Interviewer: The target is a beta-lactamase from Campylobacter: MNIMKVTALIGACFFIAGCAQASAQKQVESKTLSVSQDSKIEKLDKECKSGIQASCKDLGDYFYDKLDFKTAARAYDYTCAKFQYLPACLRLAYMFESGKGMDKNLEIAKDIYIRACHSGDKESCKKAQNIK

The starting minibinder is: SAKAIRLFRAKVFFQIQFGIISDAIEIAARRVAAAGSEALLEAFFEQFEEFIDDEFEENKDAYFPGDQELYERFRKKAKREMRRKVRKRVKELL

Predicted complex (target, then binder):
């Protein structure tokens, strides 16, 4: 997962054809500077790339707390898919259930809760049952 | 089954990729509609396809382990859906 590439995509869209609005440039520069200036993010990104699954989830939590739900979802999905790290999988399920960072999708949310239930997470069994 | 799990992960990855690029698609479509430029549209397509190719390649082992056919199917699908969404949004803005 390249979290810096994910967060930079918007900036690239404003610079195609050599024409960019000042407000769009400020928004891109502010987001890029915020991420690159945060030594916590750089440490977590390095740890995540080295295979520390809790650090991959912590990246998701950082962006979630900043209300960047799309980036948070990407980090949780990577952590869930690569490591089957249950805390990240459950965060992702909640986001699909509530439509945070993506279109609401109860089918995906329920399937994640069912898989967590079979892994022994009793709360997920209840959540899966409550999704129609 | 391992096949069903890979398909599920591919579908989730696909949906999240489109969440990531949705704001970029809106910006691209607005700029294309305002300029009325097919050349600008093609430039955005090339940029988005490069992003999609890079994301799929970097994440191939995590989401498509040992399944080159599923990988190519979803990678091509992502490019088709990206182009469709950009063109649809341009049309709506005109």
């Amino acid at each position: 997962m390249n979290i810096m590439k994910v967060t930079a995509l918007i900036g690239a869209c404003f610079f195609i054809a050599g024409c960019a609005q000042a407000s769009a440039q400020k928004q891109v520069e502010s987001k890029t500077l915020s991420v690159s200036q945060d030594s916590k993010i750089e440490k977590l990104d390095k740890e995540c790339k080295s295979g520390i699954q809790a650090s991959c989830k912590d990246l998701g939590d950082y962006f979630y707390d900043k209300l960047d739900f799309k980036t948070a979802a990407r980090a949780y999905d990577y952590t869930c898919a690569k490591f089957q790290y249950l805390p990240a999988c459950l965060r992702l399920a909640y986001m699909f259930e509530s439509g945070k960072g993506m279109d609401k999708n109860l089918e995906i949310a329920k399937d994640i809760y069912i898989r967590a239930c079979h892994s022994g997470d009793k709360e997920s069994c209840k959540k899966a049952q409550n999704i129609k | 089954s391992a096949k069903a799990i890979r398909l599920f992960r591919a579908k989730v990855f696909f949906q999240i990729q489109f969440g990531i690029i949705s704001d970029a698609i809106e910006i691209a479509a607005r700029r294309v509609a305002a300029a009325g430029s097919e050349a600008l549209l093609e430039a955005f397509f090339e940029q988005f396809e490069e992003f999609i190719d890079d994301e799929f390649e970097e994440n191939k082992d995590a989401y498509f382990p040992g399944d080159q056919e599923l990988y190519e199917r979803f990678r091509k699908k992502a490019k088709r859906e990206m182009r469709r969404k950009v063109r649809k949004r341009v049309k709506e803005l005109l």

Every structure and effect on binding here is a computed estimate, presumably reasonable but never measured.

The first mutant makes two binder changes, I5->N and I20->R. What happens?

Designer: It is predicted to bind far more tightly and becomes the incumbent. Both changes sit in helix 1. Binder I5 only grazes target R115, whereas the N5 amide hydrogen-bonds to it. Binder R20 keeps isoleucine's packing against target V6, K70 and R74 and adds a hydrogen bond to the target's I3 backbone, despite bringing positive charge near R74. Neither change can be credited alone.

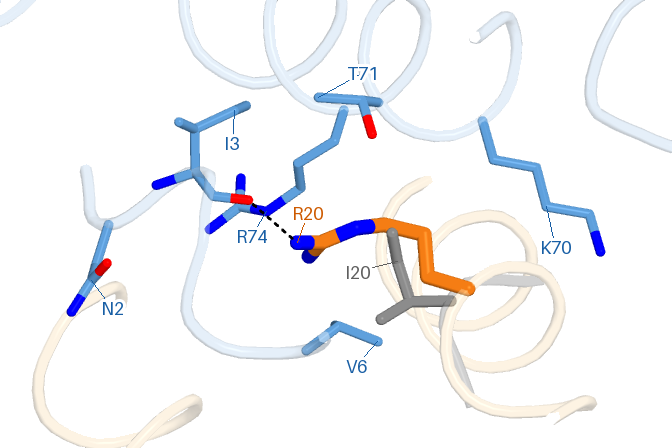
I20->R beside target I3, V6, K70 and R74, with the old side chain gray, the new one orange and target residues blue. The close-ups each come from a single predicted structure, whose polar contacts are dashed; the text follows the consensus of the predictions, so the two can differ.

Interviewer: What about F8->R, A24->S and R31->L, all in helix 1?

Designer: Predicted binding is far weaker, with no reliable placement of the binder. In the incumbent, F8 lies against target I108, D111, I112 and R115, A24 meets target L9 and I10, and R31 skims target C13 and F14. Making two nonpolar contact residues polar plausibly hurts, but the three effects cannot be separated.

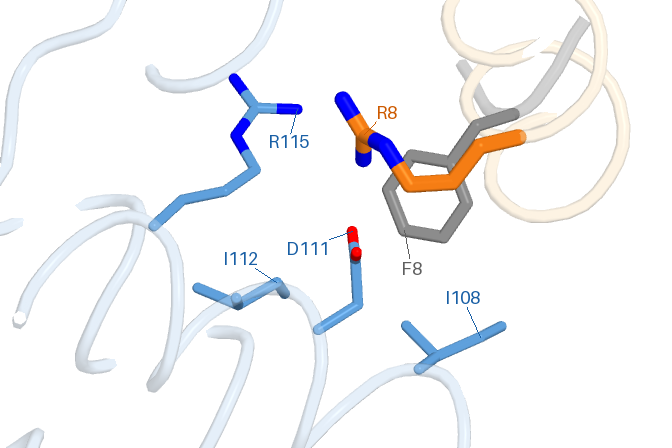
F8->R with target I108, D111, I112 and R115.

Interviewer: And F44->Q in helix 2?

Designer: That mutant is predicted to bind more weakly. The phenylalanine ring covers target C13 and I16, while glutamine finds no lasting contact. Binder I27 and Q47 also lose packing, suggesting that the ring helps seat a wider hydrophobic patch.

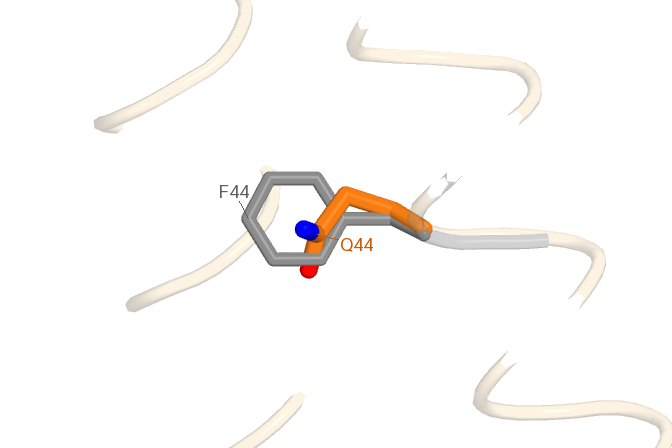
F44->Q, with the old binder overlaid on the new pose and no target residue near enough to draw.

Interviewer: How does R31->V fare?

Designer: Weaker binding is expected. Valine trades arginine's light touch on target C13 and F14 for packing against target A17. Farther along helix 1, binder Q17 loses target R74 and binder A24 loses target I10, which may outweigh the local gain.

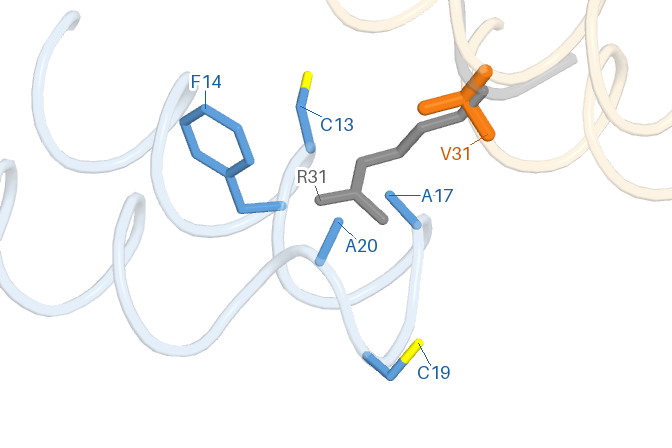
R31->V near target C13, F14 and A17.

Interviewer: What does A62->V do?

Designer: It is predicted to bind more tightly, so V62 joins N5 and R20 in the incumbent. Alanine at this helix 2 position reaches only target K82, while valine also reaches target A81. Its two extra methyl groups probably fill spare room against that helix.

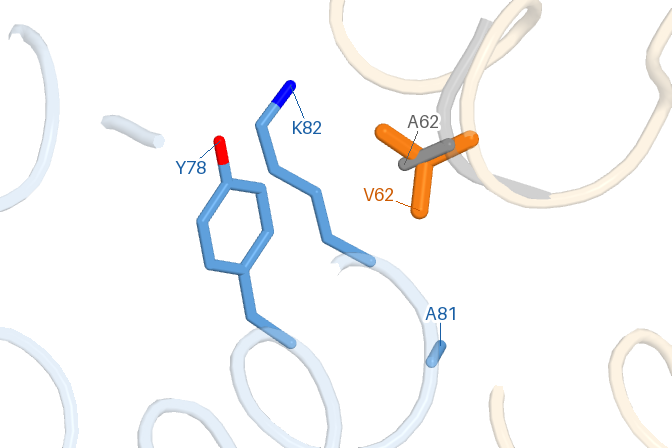
A62->V beside target Y78, A81 and K82.

Interviewer: Suppose position 20 goes back, with R20->I?

Designer: Predicted binding is about the same, and the incumbent keeps arginine. Isoleucine gives up the hydrogen bond to target I3 but avoids the like charge near target R74, and it still rests against V6, K70 and R74. The packing common to both side chains may be what matters.

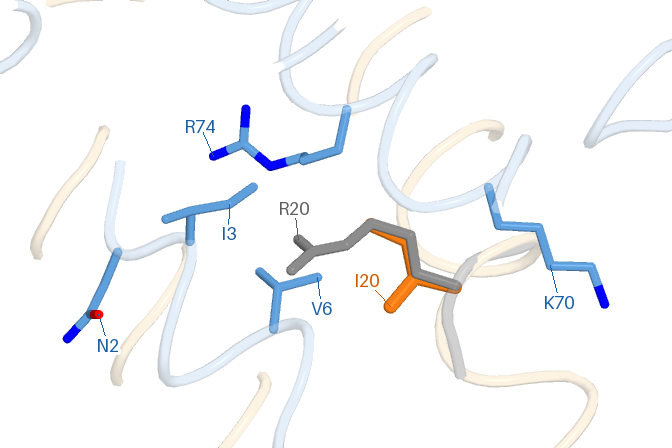
R20->I among target I3, V6, K70 and R74.

Interviewer: And N59->Q in helix 2?

Designer: This mutant is predicted to bind far more weakly. Asparagine hydrogen-bonds to target R74; glutamine, one methylene longer, lies against target R74 and Y78 without that bond. Binder R9, I27 and E55 lose contacts too. I infer that the amide needs the shorter reach to sit properly.

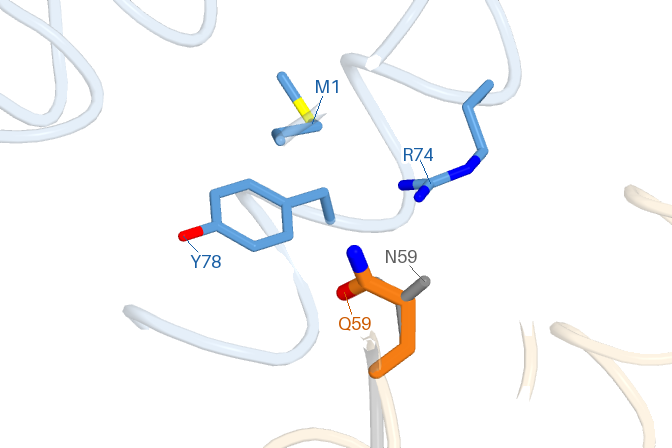
N59->Q with target M1, R74 and Y78.

Interviewer: What comes of pairing I16->N with Y63->N?

Designer: Much weaker binding is predicted, and the complex has no dependable arrangement. Binder I16, in helix 1, ordinarily nestles against target A73, R74, D77 and F96. Binder Y63, in helix 2, covers target D77 and A81 and hydrogen-bonds to D77 and the Y78 backbone. Small polar asparagines probably cannot replace that packing, though either change could dominate.

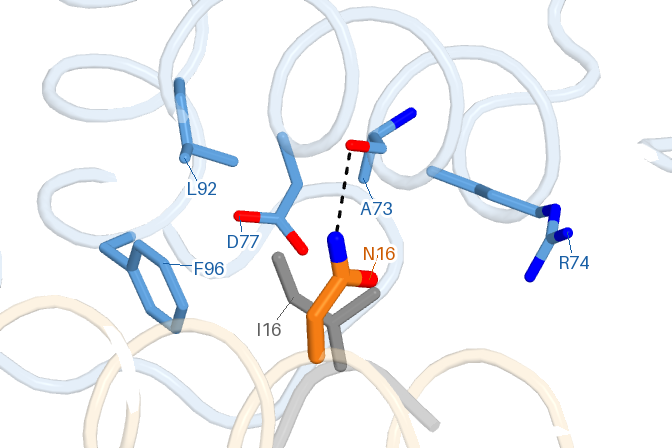
I16->N facing target A73, R74, D77, L92 and F96.

Interviewer: How about Q15->N with E58->D?

Designer: Together they are predicted to weaken binding. Binder Q15, in helix 1, touches target F96 and hydrogen-bonds to target N105 and the D103 backbone; the shorter asparagine merely brushes F96. In helix 2, either acid at 58 forms a salt bridge with target K5. That points toward position 15, without isolating it.

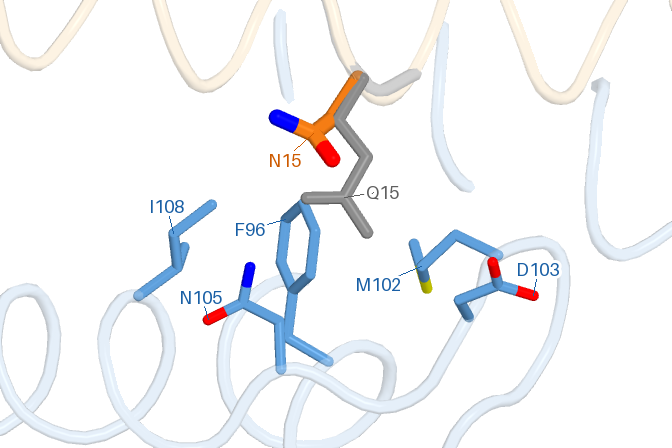
Q15->N near target F96, D103 and N105.

Interviewer: Does R9->F in helix 1 make a difference?

Designer: Hardly any to predicted binding, so R9 stays. Both side chains lean on target C80 and A81, which suggests that arginine's hydrocarbon stem and a ring serve similarly here.

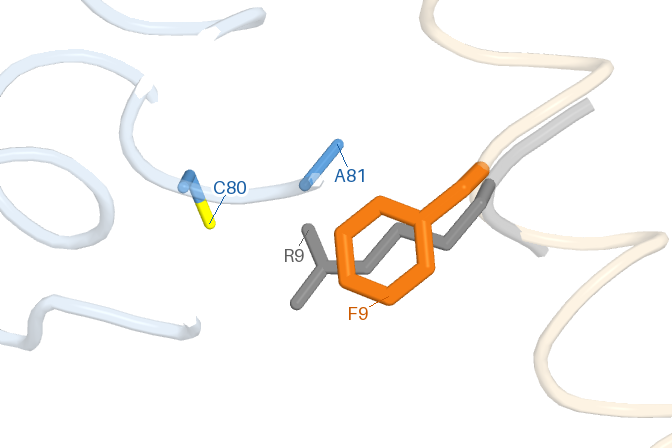
R9->F against target C80 and A81.

Interviewer: What about I16->V, R20->I and Y63->M together?

Designer: The combination is predicted to bind more tightly, and all three enter the incumbent. Binder V16 retains target A73, D77 and F96, binder I20 retains target V6 and R74, and binder M63 covers target D77 and A81 without tyrosine's hydrogen bonds. New salt bridges link binder R9 to target D77 and binder E58 to target R74, although binder Q15 loses its bond to target N105. Nonpolar packing with better charge pairing may explain the gain, which belongs to the whole set.

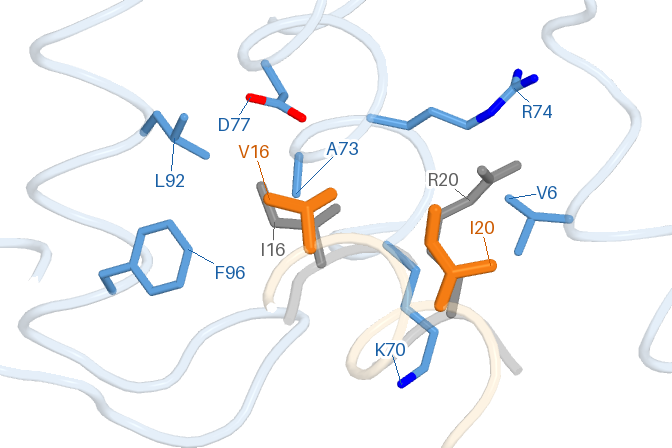
I16->V and R20->I with target V6, A73, R74, D77 and F96.

Interviewer: And D54->E in helix 2?

Designer: Modelled binding is essentially unchanged, and D54 remains. Either acid makes only glancing contact with target K5, so the extra length seems to add nothing.

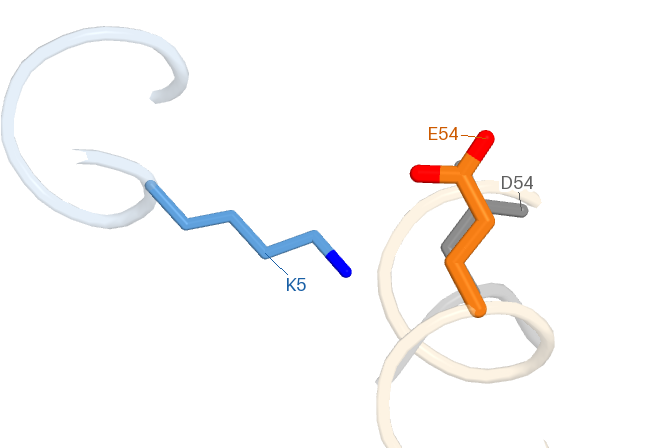
D54->E beside target K5.

Interviewer: How does Q15->Y compare?

Designer: It is expected to bind about as tightly as the incumbent, which keeps glutamine. Binder Q15 now simply rests against target F96 and I108, and tyrosine does likewise. Reaching that hydrophobic surface may matter more than the end group.

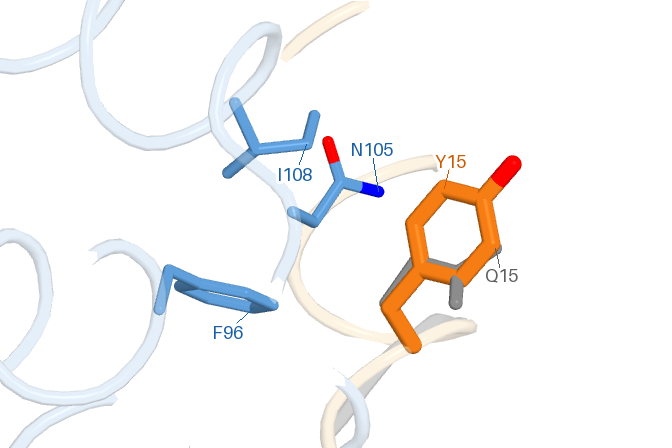
Q15->Y with target F96, N105 and I108.

Interviewer: What happens with V16->W?

Designer: The mutant is predicted to bind much more weakly. Tryptophan keeps valine's partners, adds target R74 and M102, and hydrogen-bonds to target D77. However, binder I20 loses target R74, and binder S22 loses its hydrogen bond to target K70. The bulky ring may displace the neighbouring stretch of helix 1, so extra local contacts need not mean a better fit.

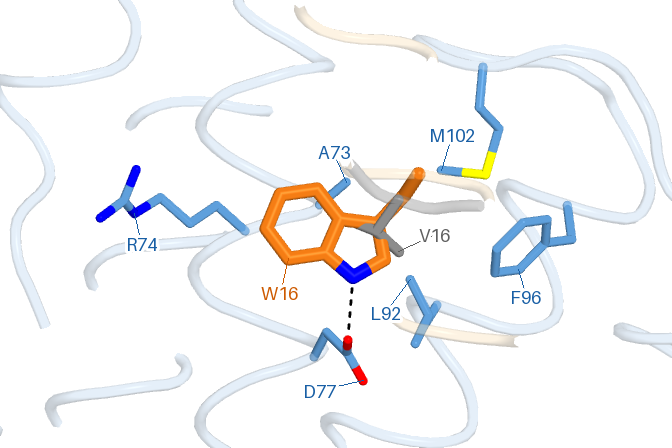
V16->W among target A73, R74, D77, F96 and M102.

Interviewer: And D54->S?

Designer: Predicted binding stays level, so the change is not kept. Serine hydrogen-bonds to target K5, which aspartate scarcely reaches, and binder D23 gains a salt bridge with target K70. These polar contacts may only repay the cost of shedding water.

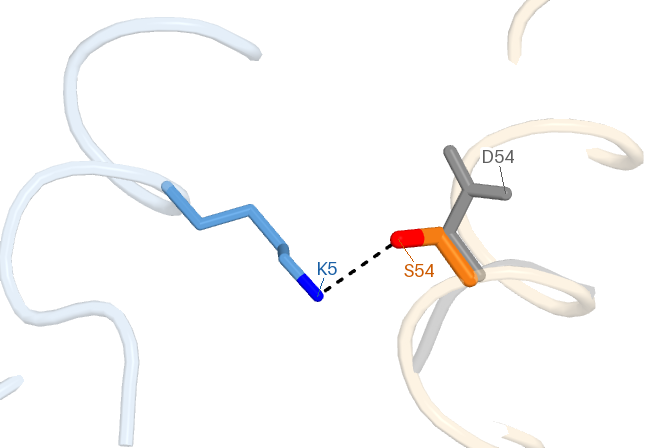
D54->S next to target K5.

Interviewer: What does F48->I do in helix 2?

Designer: It leaves computed binding much the same, and F48 stays. The ring contacts target L9 and C13, whereas isoleucine just grazes C13. Binder R31 also loses its hydrogen bonds to the target's C13 and F14 backbone. The contacts do not explain why this is tolerated.

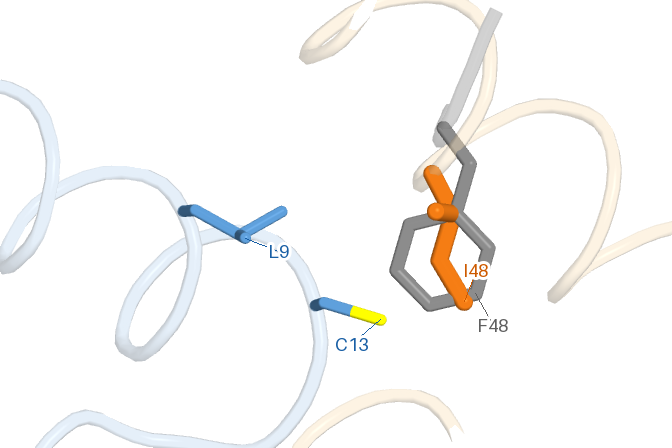
F48->I near target L9 and C13.

Interviewer: How about N5->I with Q47->A?

Designer: No real shift in binding is predicted, and the incumbent stands. Isoleucine forfeits the hydrogen bond to target R115, while alanine in helix 2 loses most of glutamine's packing against target A12 and I16. Neither contact looks essential, unless the changes offset each other. Since R20->I alone is also neutral, the first mutant's large gain has no clear single source.

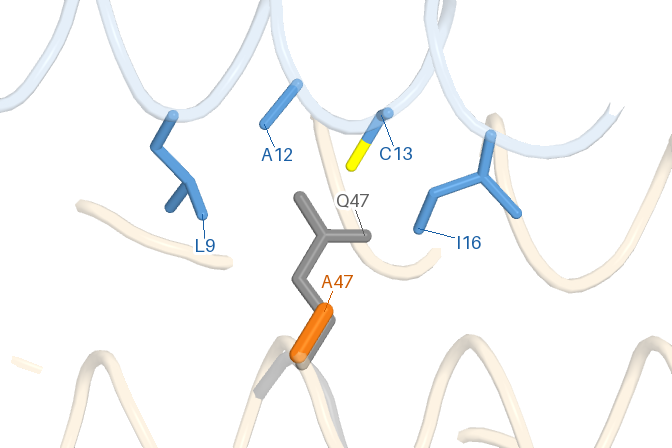
Q47->A with target L9, A12, C13 and I16.

Interviewer: Which design ranks best overall?

Designer: The incumbent, carrying I5->N, I16->V, A62->V and Y63->M, with position 20 back at isoleucine. It has a confidently modelled interface and is predicted to bind far more tightly than the start.

Its sequence is: SAKANRLFRAKVFFQVQFGIISDAIEIAARRVAAAGSEALLEAFFEQFEEFIDDEFEENKDVMFPGDQELYERFRKKAKREMRRKVRKRVKELL

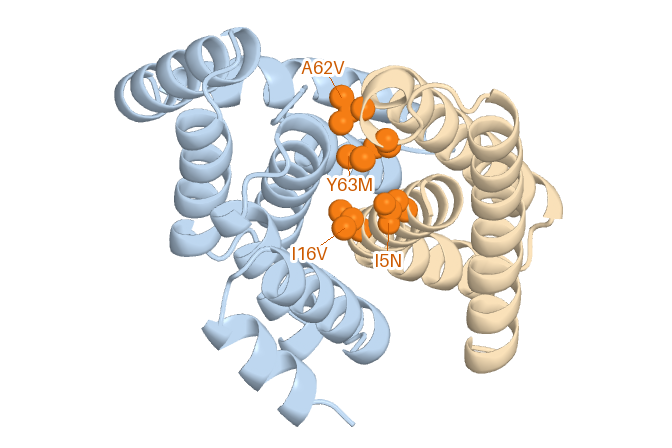
The whole final complex, with the target pale blue, the binder pale orange and side chains that differ from the start as orange spheres.

Interviewer: So what does this target want from a binder?

Designer: The predictions favor broad nonpolar packing from both binder helices. Binder I20, I21, A24, I27, F44 and F51 line the target's largely hydrophobic N-terminal helix, with phenylalanine preferred over glutamine at 44. Binder F8, V12 and a long side chain at 15 cover the target surface around F96, I108 and I112. Against the target helix spanning A73 to K82, the favored combination is a compact aliphatic residue at binder 16, valine at 62 and methionine at 63.

Around that packing, the best model pairs binder R9 with target D77, and binder E55 and E58 with target K5 and R74. Binder positions 9, 20, 48 and 54 tolerate the alternatives tried. The predictions disfavor tryptophan at 16, lengthening N59 to glutamine and valine at 31. On the less direct evidence of combined changes, they also argue against shortening Q15 or replacing the packing residues at 8, 16, 24 and 63 with small polar or charged ones.